# Mutating an antibody Fv against an EthD domain

The target is an EthD domain-containing protein from Marchantia polymorpha.

Target sequence: MVRRRVVLKLTGFVKRKEGMSFEEFDHHWTNNHGPLLASLPIFKEKLIKYSQIHVRQTDMNSSLSKGLPMMMGYDGIMEAYAEKMEDFVALFESEEYKSLVIPDEERFVDRSQFKMFIGYEEIHWDRDDDKSFSS

Starting heavy (HC) and light (LC) chains, each numbered sequentially: VH: EVQLQQSGPELEKPGASVKISCKASGYTSTNYYFNWVKQSNGKSLEWIGNIEYGSGKTSYNQKFKGRATLTVDKSSSTAYMQLKSLTSEDSAVYYCAREHPVDDSKYYWGQGTTLTVSS VL: DIQMTQSPASLSASVGETVTITCRASKNIVFFLAWYQQKQGKSPQLLVYNAKNLVEGVPSRFSGSGSGTQFSLKINSLQPEDFGSYYCQHYTPYLRTFGGGTKLEIK

Predicted structure:
């Protein structure tokens, strides 16, 4: 079901640590960091949803992307949803985040180049909600 | 295969300093860490600290902060641990271990260096 | 700081028996726990990382379990080469904390 209620969405742009291959970054992010976050009680208490967008280097550099204004320099995007700003703040200031999450991020993320913005998502059309399709 | 070769046994007097080396035989990327561990009486293990190979960034166990100094020499692929103000309680075997930045299965130990501190 | 409480401190068992060693963390460490084996006169060797993952080449009779604050290492059907000392360890890039160790002796 598509949610049309106003909730806050945090979008963060992630760059891998210098000297690390994309494959090492990608594997750790999927198999260690994602599960770490999903296992934390505070994470489930404060957030509604968490997802990762993994850059496909072949797609970014392919002939099919020629002429598109591709944004270069980041290896992934994290997305998180919460009801209010205080939920994000509480999560980021938690002991669990400081003692478990930040240390894991320092293994594979260049935290100095992390960029984010916060806003809300409006869904104007979604195929899964469109009855004109056989789904 | 990675091999870590530590310097030989040390005999010191109380109040002296010692510097133990740990040389890696294989490639060490900038993101690898060298950990140092003390083992007393063949039993208890204590983490002393670590150093990131490329940056030289260190973290120390509070118990050893101010007495232990970790350094690297990238030209020789060697990590060092210096321990000052020695007492008889510092008599132990000291290990280095090299930690892969993200593959936790790749954690390799040196052979150990015996330190004896006696008056 | 994180404290790791390992038990038992010593354990006697016969070849073919199954043994379990436990480790308790003072705070939630999720799955950042390793198990090491140290044979007499040798350096420690990593057996298990991320609480449950066996290092390549470690026999399948070893298994790690647990998450959060309670962890176990189980050794099924003990072999003569399994006797020695075992240590749990919580780890991050900033801190590593060992448990007190378990000496596993032949009965």
């Amino acid at each position: 079901m598509v949610r049309r209620r106003v909730v806050l969405k945090l979008t963060g742009f992630v760059k891998r640590k210098e000297g690390m291959s994309f494959e090492e970054f990608d594997h750790h992010w999927t198999n260690n960091h994602g599960p770490l976050l999903a296992s934390l009680p505070i994470f489930k208490e404060k957030l509604i949803k968490y997802s990762q967008i993994h850059v496909r280097q072949t797609d970014m550099n392919s002939s099919l992307s020629k002429g598109l204004p591709m944004m270069m320099g980041y290896d992934g995007i994290m997305e998180a949803y919460a009801e209010k700003m205080e939920d994000f703040v509480a999560l980021f200031e938690s002991e669990e985040y400081k003692s478990l999450v930040i240390p894991d991020e320092e293994r594979f993320v260049d935290r100095s180049q992390f960029k984010m913005f916060i806003g809300y998502e409006e869904i104007h059309w979604d195929r899964d909600d469109d009855k004109s399709f056989s789904s | 295969e990675v091999q870590l070769q530590q310097s030989g046994p040390e005999l010191e007097k109380p109040g002296a300093s010692v510097k133990i080396s740990c040389k890696a035989s294989g490639y060490t990327s900038t993101n690898y860490y060298f950990n140092w561990v003390k083992q007393s009486n063949g039993k208890s293990l204590e983490w002393i600290g670590n150093i990131e190979y490329g940056s030289g960034k260190t973290s120390y166990n509070q118990k050893f902060k101010g007495r232990a100094t970790l350094t690297v020499d990238k030209s020789s692929s060697t990590a060092y641990m210096q321990l000052k103000s020695l007492t008889s309680e510092d008599s132990a075997v000291y290990y280095c271990a090299r930690e892969h930045p993200v593959d936790d299965s790749k954690y390799y130990w040196g052979q150990g260096t015996t330190l004896t501190v006696s008056s | 700081d994180i404290q790791m409480t390992q038990s038992p401190a010593s354990l006697s068992a016969s070849v073919g028996e199954t043994v379990t060693i436990t480790c308790r963390a003072s705070k939630n460490i999720v799955f950042f726990l390793a198990w090491y084996q140290q044979k007499q006169g040798k350096s420690p060797q990593l057996l298990v990382y991320n609480a449950k993952n066996l290092v390549e080449g470690v026999p399948s009779r070893f298994s790690g379990s647990g998450s959060g604050t309670q962890f176990s290492l189980k050794i099924n059907s003990l072999q003569p080469e399994d006797f020695g000392s075992y240590y749990c360890q919580h780890y991050t890039p900033y801190l590593r904390t060992f448990g007190g160790g378990t000496k596993l002796e032949i009965k």

All structures and binding outcomes here are computed, not measured.

## CDR-L3 and CDR-H3 at the target helices

For the LC P93G variant, predicted affinity rises sharply over the starting design. In CDR-L3, proline packs against target P103 and R107, whereas glycine only grazes S99 and P103. New contacts appear elsewhere: HC D104 hydrogen-bonds to target N32, LC F31 rests against that residue, and LC T92 meets target L100. Removing the rigid ring may let the loops settle differently. This variant becomes the incumbent, the best design so far.

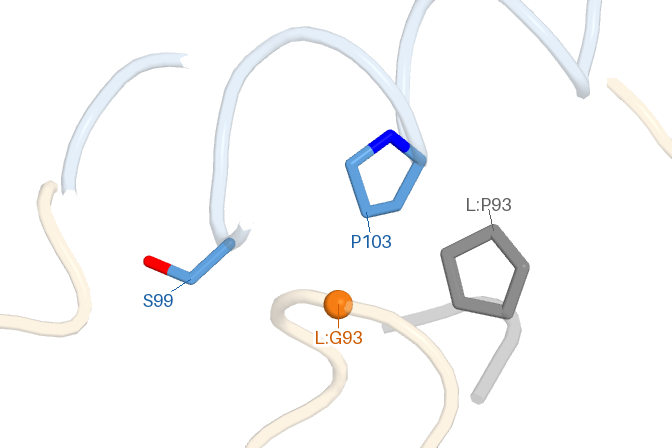
LC P93G near target S99 and P103, with the old side chain gray, the new one orange and target residues blue. The close-ups each come from a single predicted structure, whose polar contacts are dashed; the discussion ignores those that don't recur across predictions.

When you put HC V102T into CDR-H3, predicted affinity falls. Valine nestles among target M20, E24, H28, R107 and F108, but threonine keeps only H28. The two are similar in size, so the site probably prefers a methyl to a hydroxyl.

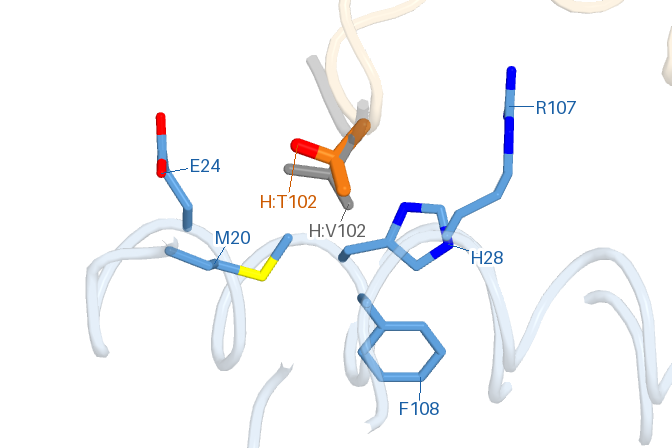
HC V102T with target M20, E24, H28, R107 and F108.

Next comes LC T92H, a large predicted regression from the incumbent. Threonine and histidine both lie against target L100, so the contacts do not explain the drop.

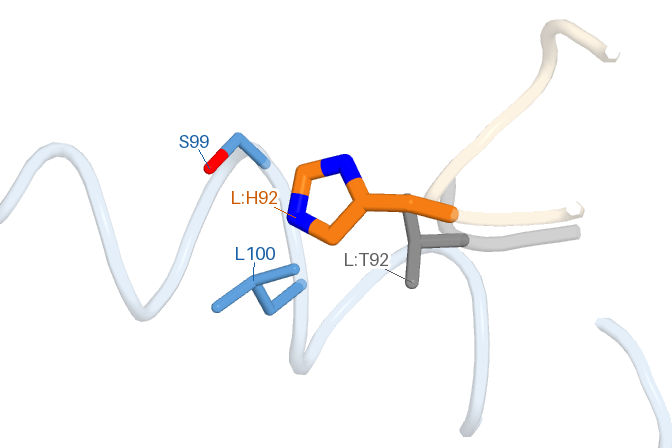
LC T92H beside target S99 and L100.

The HC S29Q/V102Y variant looks like a worse binder in the prediction. In CDR-H1, HC 29 gives up a glancing touch on target G19. Tyrosine at HC 102 hydrogen-bonds to target E24 and H28 but no longer packs against R107 or F108, and HC H100 loses its bond to E24. The ring may fit less well than valine, though the mutations are not tested separately.

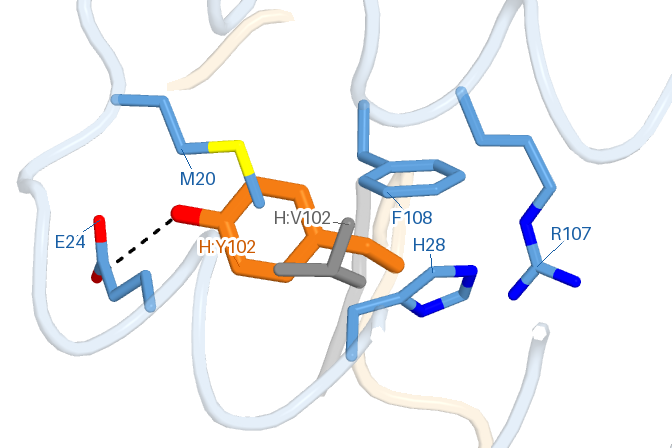
HC V102Y with target M20, E24, H28, R107 and F108.

LC T92H/Y94W leaves the modelled hold on the target much looser. Histidine reaches target L36 as well as L100, while LC F31 loses L36. Tryptophan adds target S99 and I102 to tyrosine's packing on P103 and E106, but forfeits the hydrogen bond to E106. T92H alone also causes a large drop, so tryptophan need not be responsible.

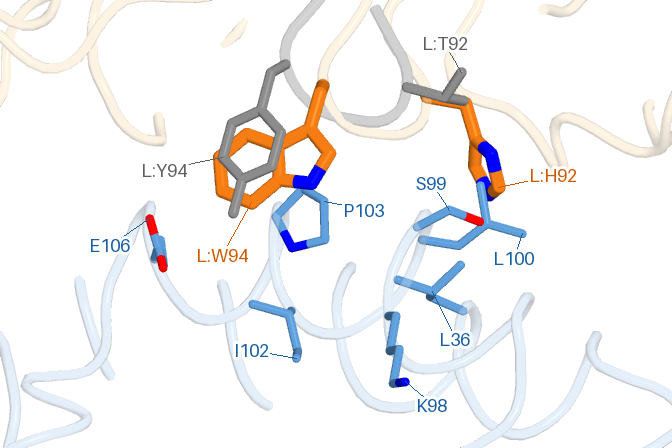
LC T92H/Y94W with target L36, K98, S99, L100, I102, P103 and E106.

## Around target H28, N32 and R107

Against the incumbent, HC P101L/D104F is predicted to give a better binder. Leucine keeps proline's backbone hydrogen bond to target R107 and adds packing against K17 and R107, whose long side chains offer nonpolar surface. Phenylalanine replaces aspartate's hydrogen bond to target N32 and salt bridge to R107 with packing against both and H28.

Other residues take up the polar work: HC E99 pairs with target R107, and LC N50 bonds to N32. HC N31 also bonds to the backbone of target G19. Added packing with polar partners still supplied may explain the gain, which neither mutation can claim alone. Both join LC P93G in the incumbent.

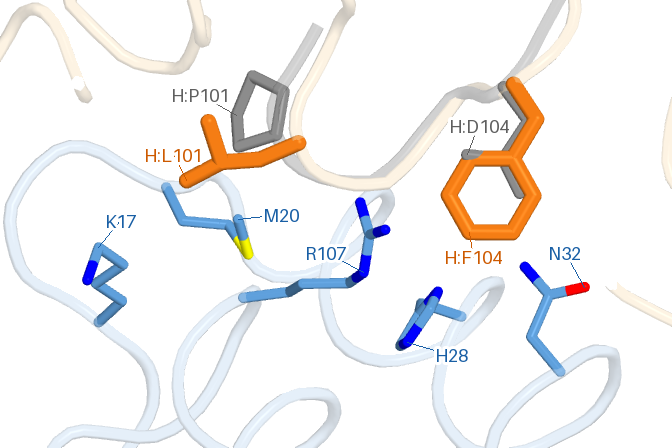
HC P101L/D104F with target K17, M20, H28, N32 and R107.

For HC V102L with LC N50K, predicted affinity falls. Leucine keeps valine's partners and adds target F108. Lysine, in CDR-L2, keeps the bond to target N32 and adds one to the backbone of N31. However, HC H100 loses its bond to target E24, and HC F104 stops packing against H28 and N32. Either longer side chain could be displacing its neighbours.

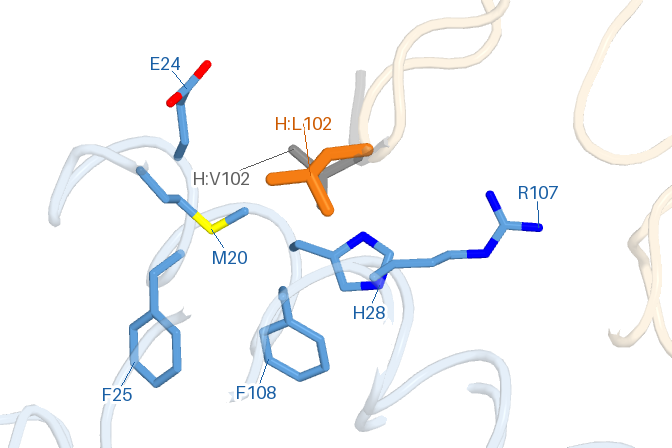
HC V102L with target M20, E24, F25, H28, R107 and F108.

## The light-chain loops and the heavy-chain rim

Put LC Y94W in alone, and predicted affinity holds. Tryptophan again trades the hydrogen bond to target E106 for broader packing, now with a bond to the backbone of K98. Meanwhile LC F31 loses target L36, LC T92 loses L100, and HC E52 sits near the like-charged E106. Gains and losses seem to cancel, and tyrosine stays.

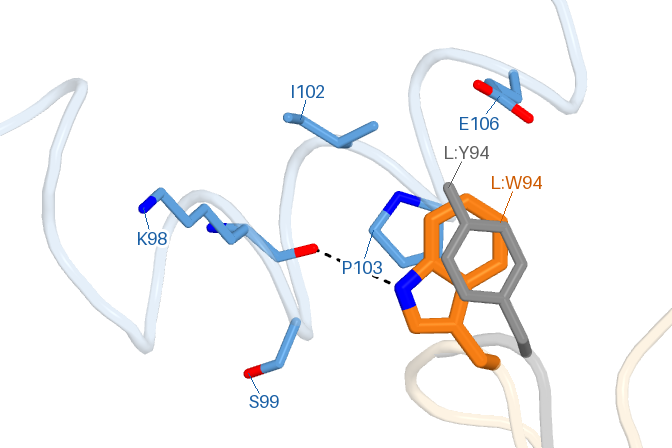
LC Y94W with target K98, S99, I102, P103 and E106.

Next, HC N31G with LC G93A shows no real predicted change from the incumbent. Glycine in CDR-H1 loses the hydrogen bond to target G19, while alanine touches target S99 and forms a backbone-to-backbone bond with it. The effects may offset each other, or both may be small. Neither mutation is kept.

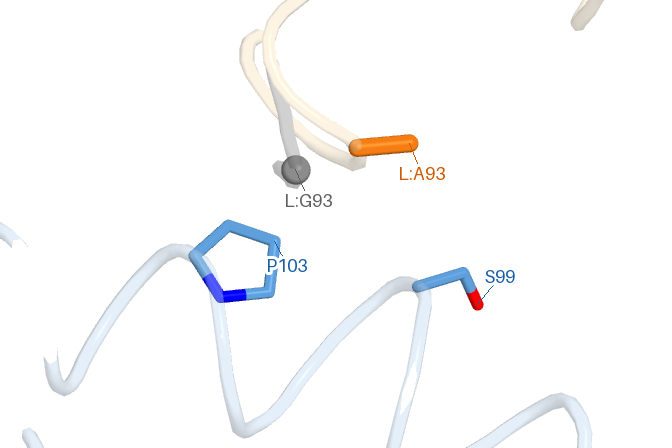
LC G93A beside target S99 and P103.

The LC N28Y variant looks like neither a better nor a worse binder in the prediction. In CDR-L1, asparagine only brushes target L40 and L100. Tyrosine settles against target S39, but LC F31 loses its packing on N32 and L36. This apparently even trade is not carried forward.

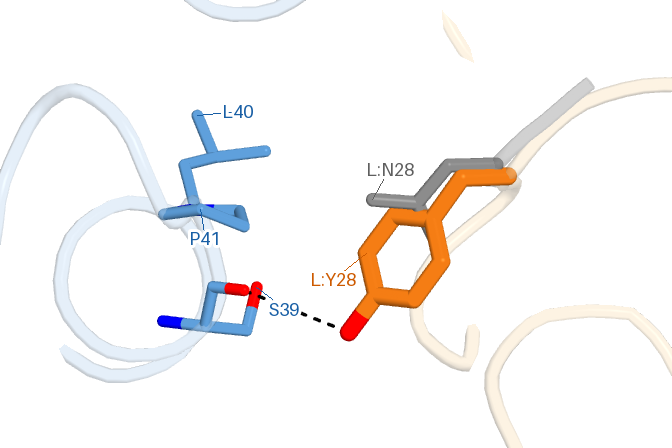
LC N28Y near target S39, L40 and P41.

HC K57P with LC V30I leaves the modelled hold about as it was. Proline removes the CDR-H2 salt bridge to target E106. Isoleucine meets target S39 where valine met L36, and LC F31 also leaves L36. The salt bridge seems dispensable in this pairing, perhaps because water competes for such charges. The incumbent stands.

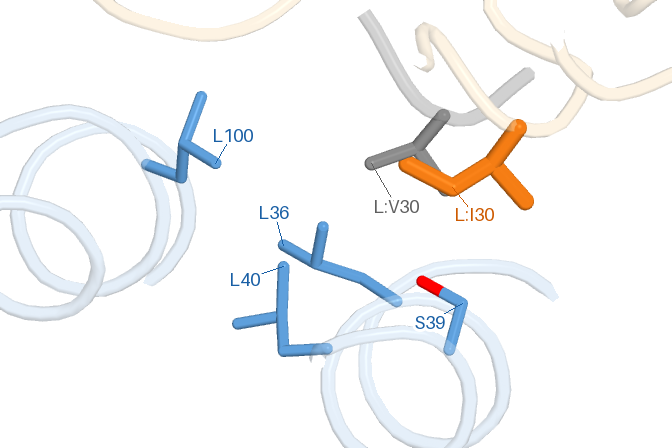
LC V30I with target L36, S39, L40 and L100.

## Near target L100 and R107

Against the current incumbent, LC T92H is predicted to give a better binder. Histidine still lies against target L100, as threonine does. Elsewhere, HC N31 gains a bond to the backbone of target E18, HC K57 packs against E106, and LC F32 reaches N32, while LC V30 and F31 lose L36.

The same mutation fares far worse earlier, and the two backgrounds differ only by HC P101L/D104F. Its effect therefore appears to depend on CDR-H3, though the contacts do not show how. LC T92H enters the incumbent.

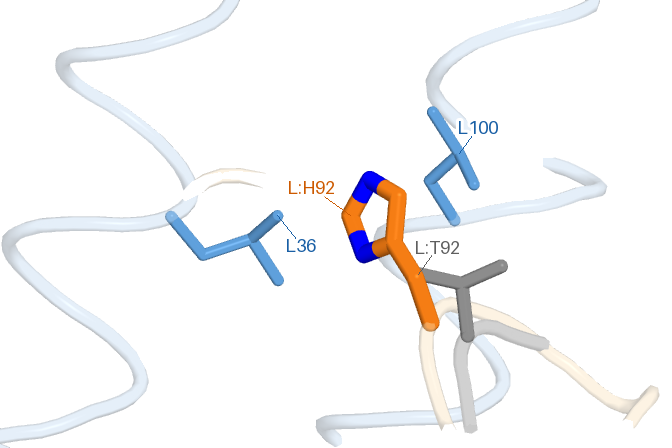
LC T92H beside target L36 and L100.

For HC F104D with LC G93L, predicted affinity falls steeply. The variant cannot be placed reliably on the target, so its contacts are unknown. It removes the ring that lies against target H28 and R107, and adds bulk where glycine skims S99, L100 and P103. Earlier incumbents accommodate aspartate at HC 104, which casts suspicion on leucine, but neither mutation is isolated.

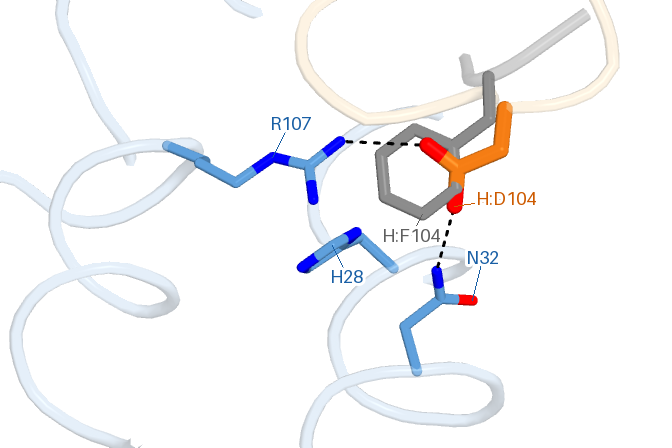
HC F104D with target H28, N32 and R107.

When you put LC H92W into the binder, predicted affinity falls. Tryptophan keeps target L100 and extends to L36 and L40. Although leucines are natural partners for an aromatic ring, the extra contact brings no benefit, possibly because the ring is too large here. Histidine stays.

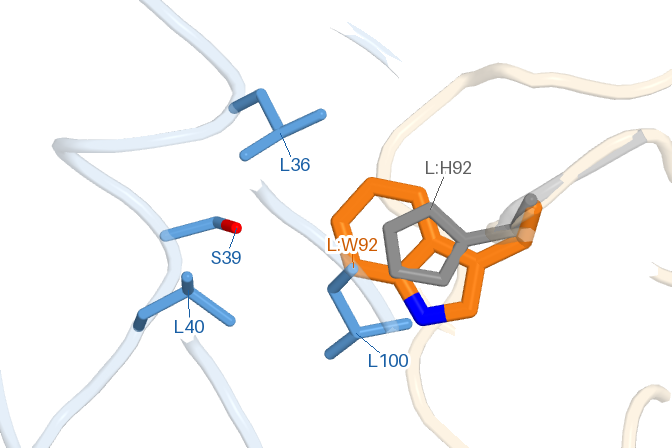
LC H92W with target L36, S39, L40 and L100.

## What the target asks of a binder

The best design carries HC P101L/D104F and LC P93G/T92H. It has a confidently modelled interface and is predicted to bind far better than the start.

Final sequences: VH: EVQLQQSGPELEKPGASVKISCKASGYTSTNYYFNWVKQSNGKSLEWIGNIEYGSGKTSYNQKFKGRATLTVDKSSSTAYMQLKSLTSEDSAVYYCAREHLVDFSKYYWGQGTTLTVSS VL: DIQMTQSPASLSASVGETVTITCRASKNIVFFLAWYQQKQGKSPQLLVYNAKNLVEGVPSRFSGSGSGTQFSLKINSLQPEDFGSYYCQHYHGYLRTFGGGTKLEIK

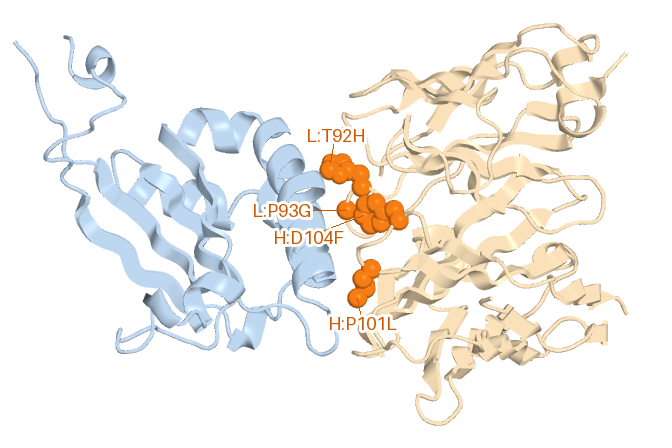
The final complex, with the target pale blue, the binder pale orange and side chains that differ from the start as orange spheres.

The predictions favor nonpolar CDR-H3 side chains around target R107: HC L101 and F104, supported as a pair, with HC E99 supplying the countercharge. At HC 102, among target M20, E24, H28, R107 and F108, they favor compact valine. Threonine is worse, as are the paired variants carrying leucine or tyrosine.

In CDR-L3, they favor glycine at LC 93, with alanine tolerated in one pairing. Histidine suits LC 92 against target L100, but only once HC L101 and F104 are present. At LC 94, tyrosine and tryptophan do about equally well against target P103 and E106.

The model also retains LC F31 and F32 along target N32, P35 and L36, LC N50 bonded to N32, and HC E52 paired with K17, though none is mutated alone. Variants at HC 31 and 57 and LC 28 and 30 make little difference.

Overall, the predictions argue against proline and probably bulky residues at LC 93, tryptophan at LC 92, and enlarging a side chain simply to touch more of the target.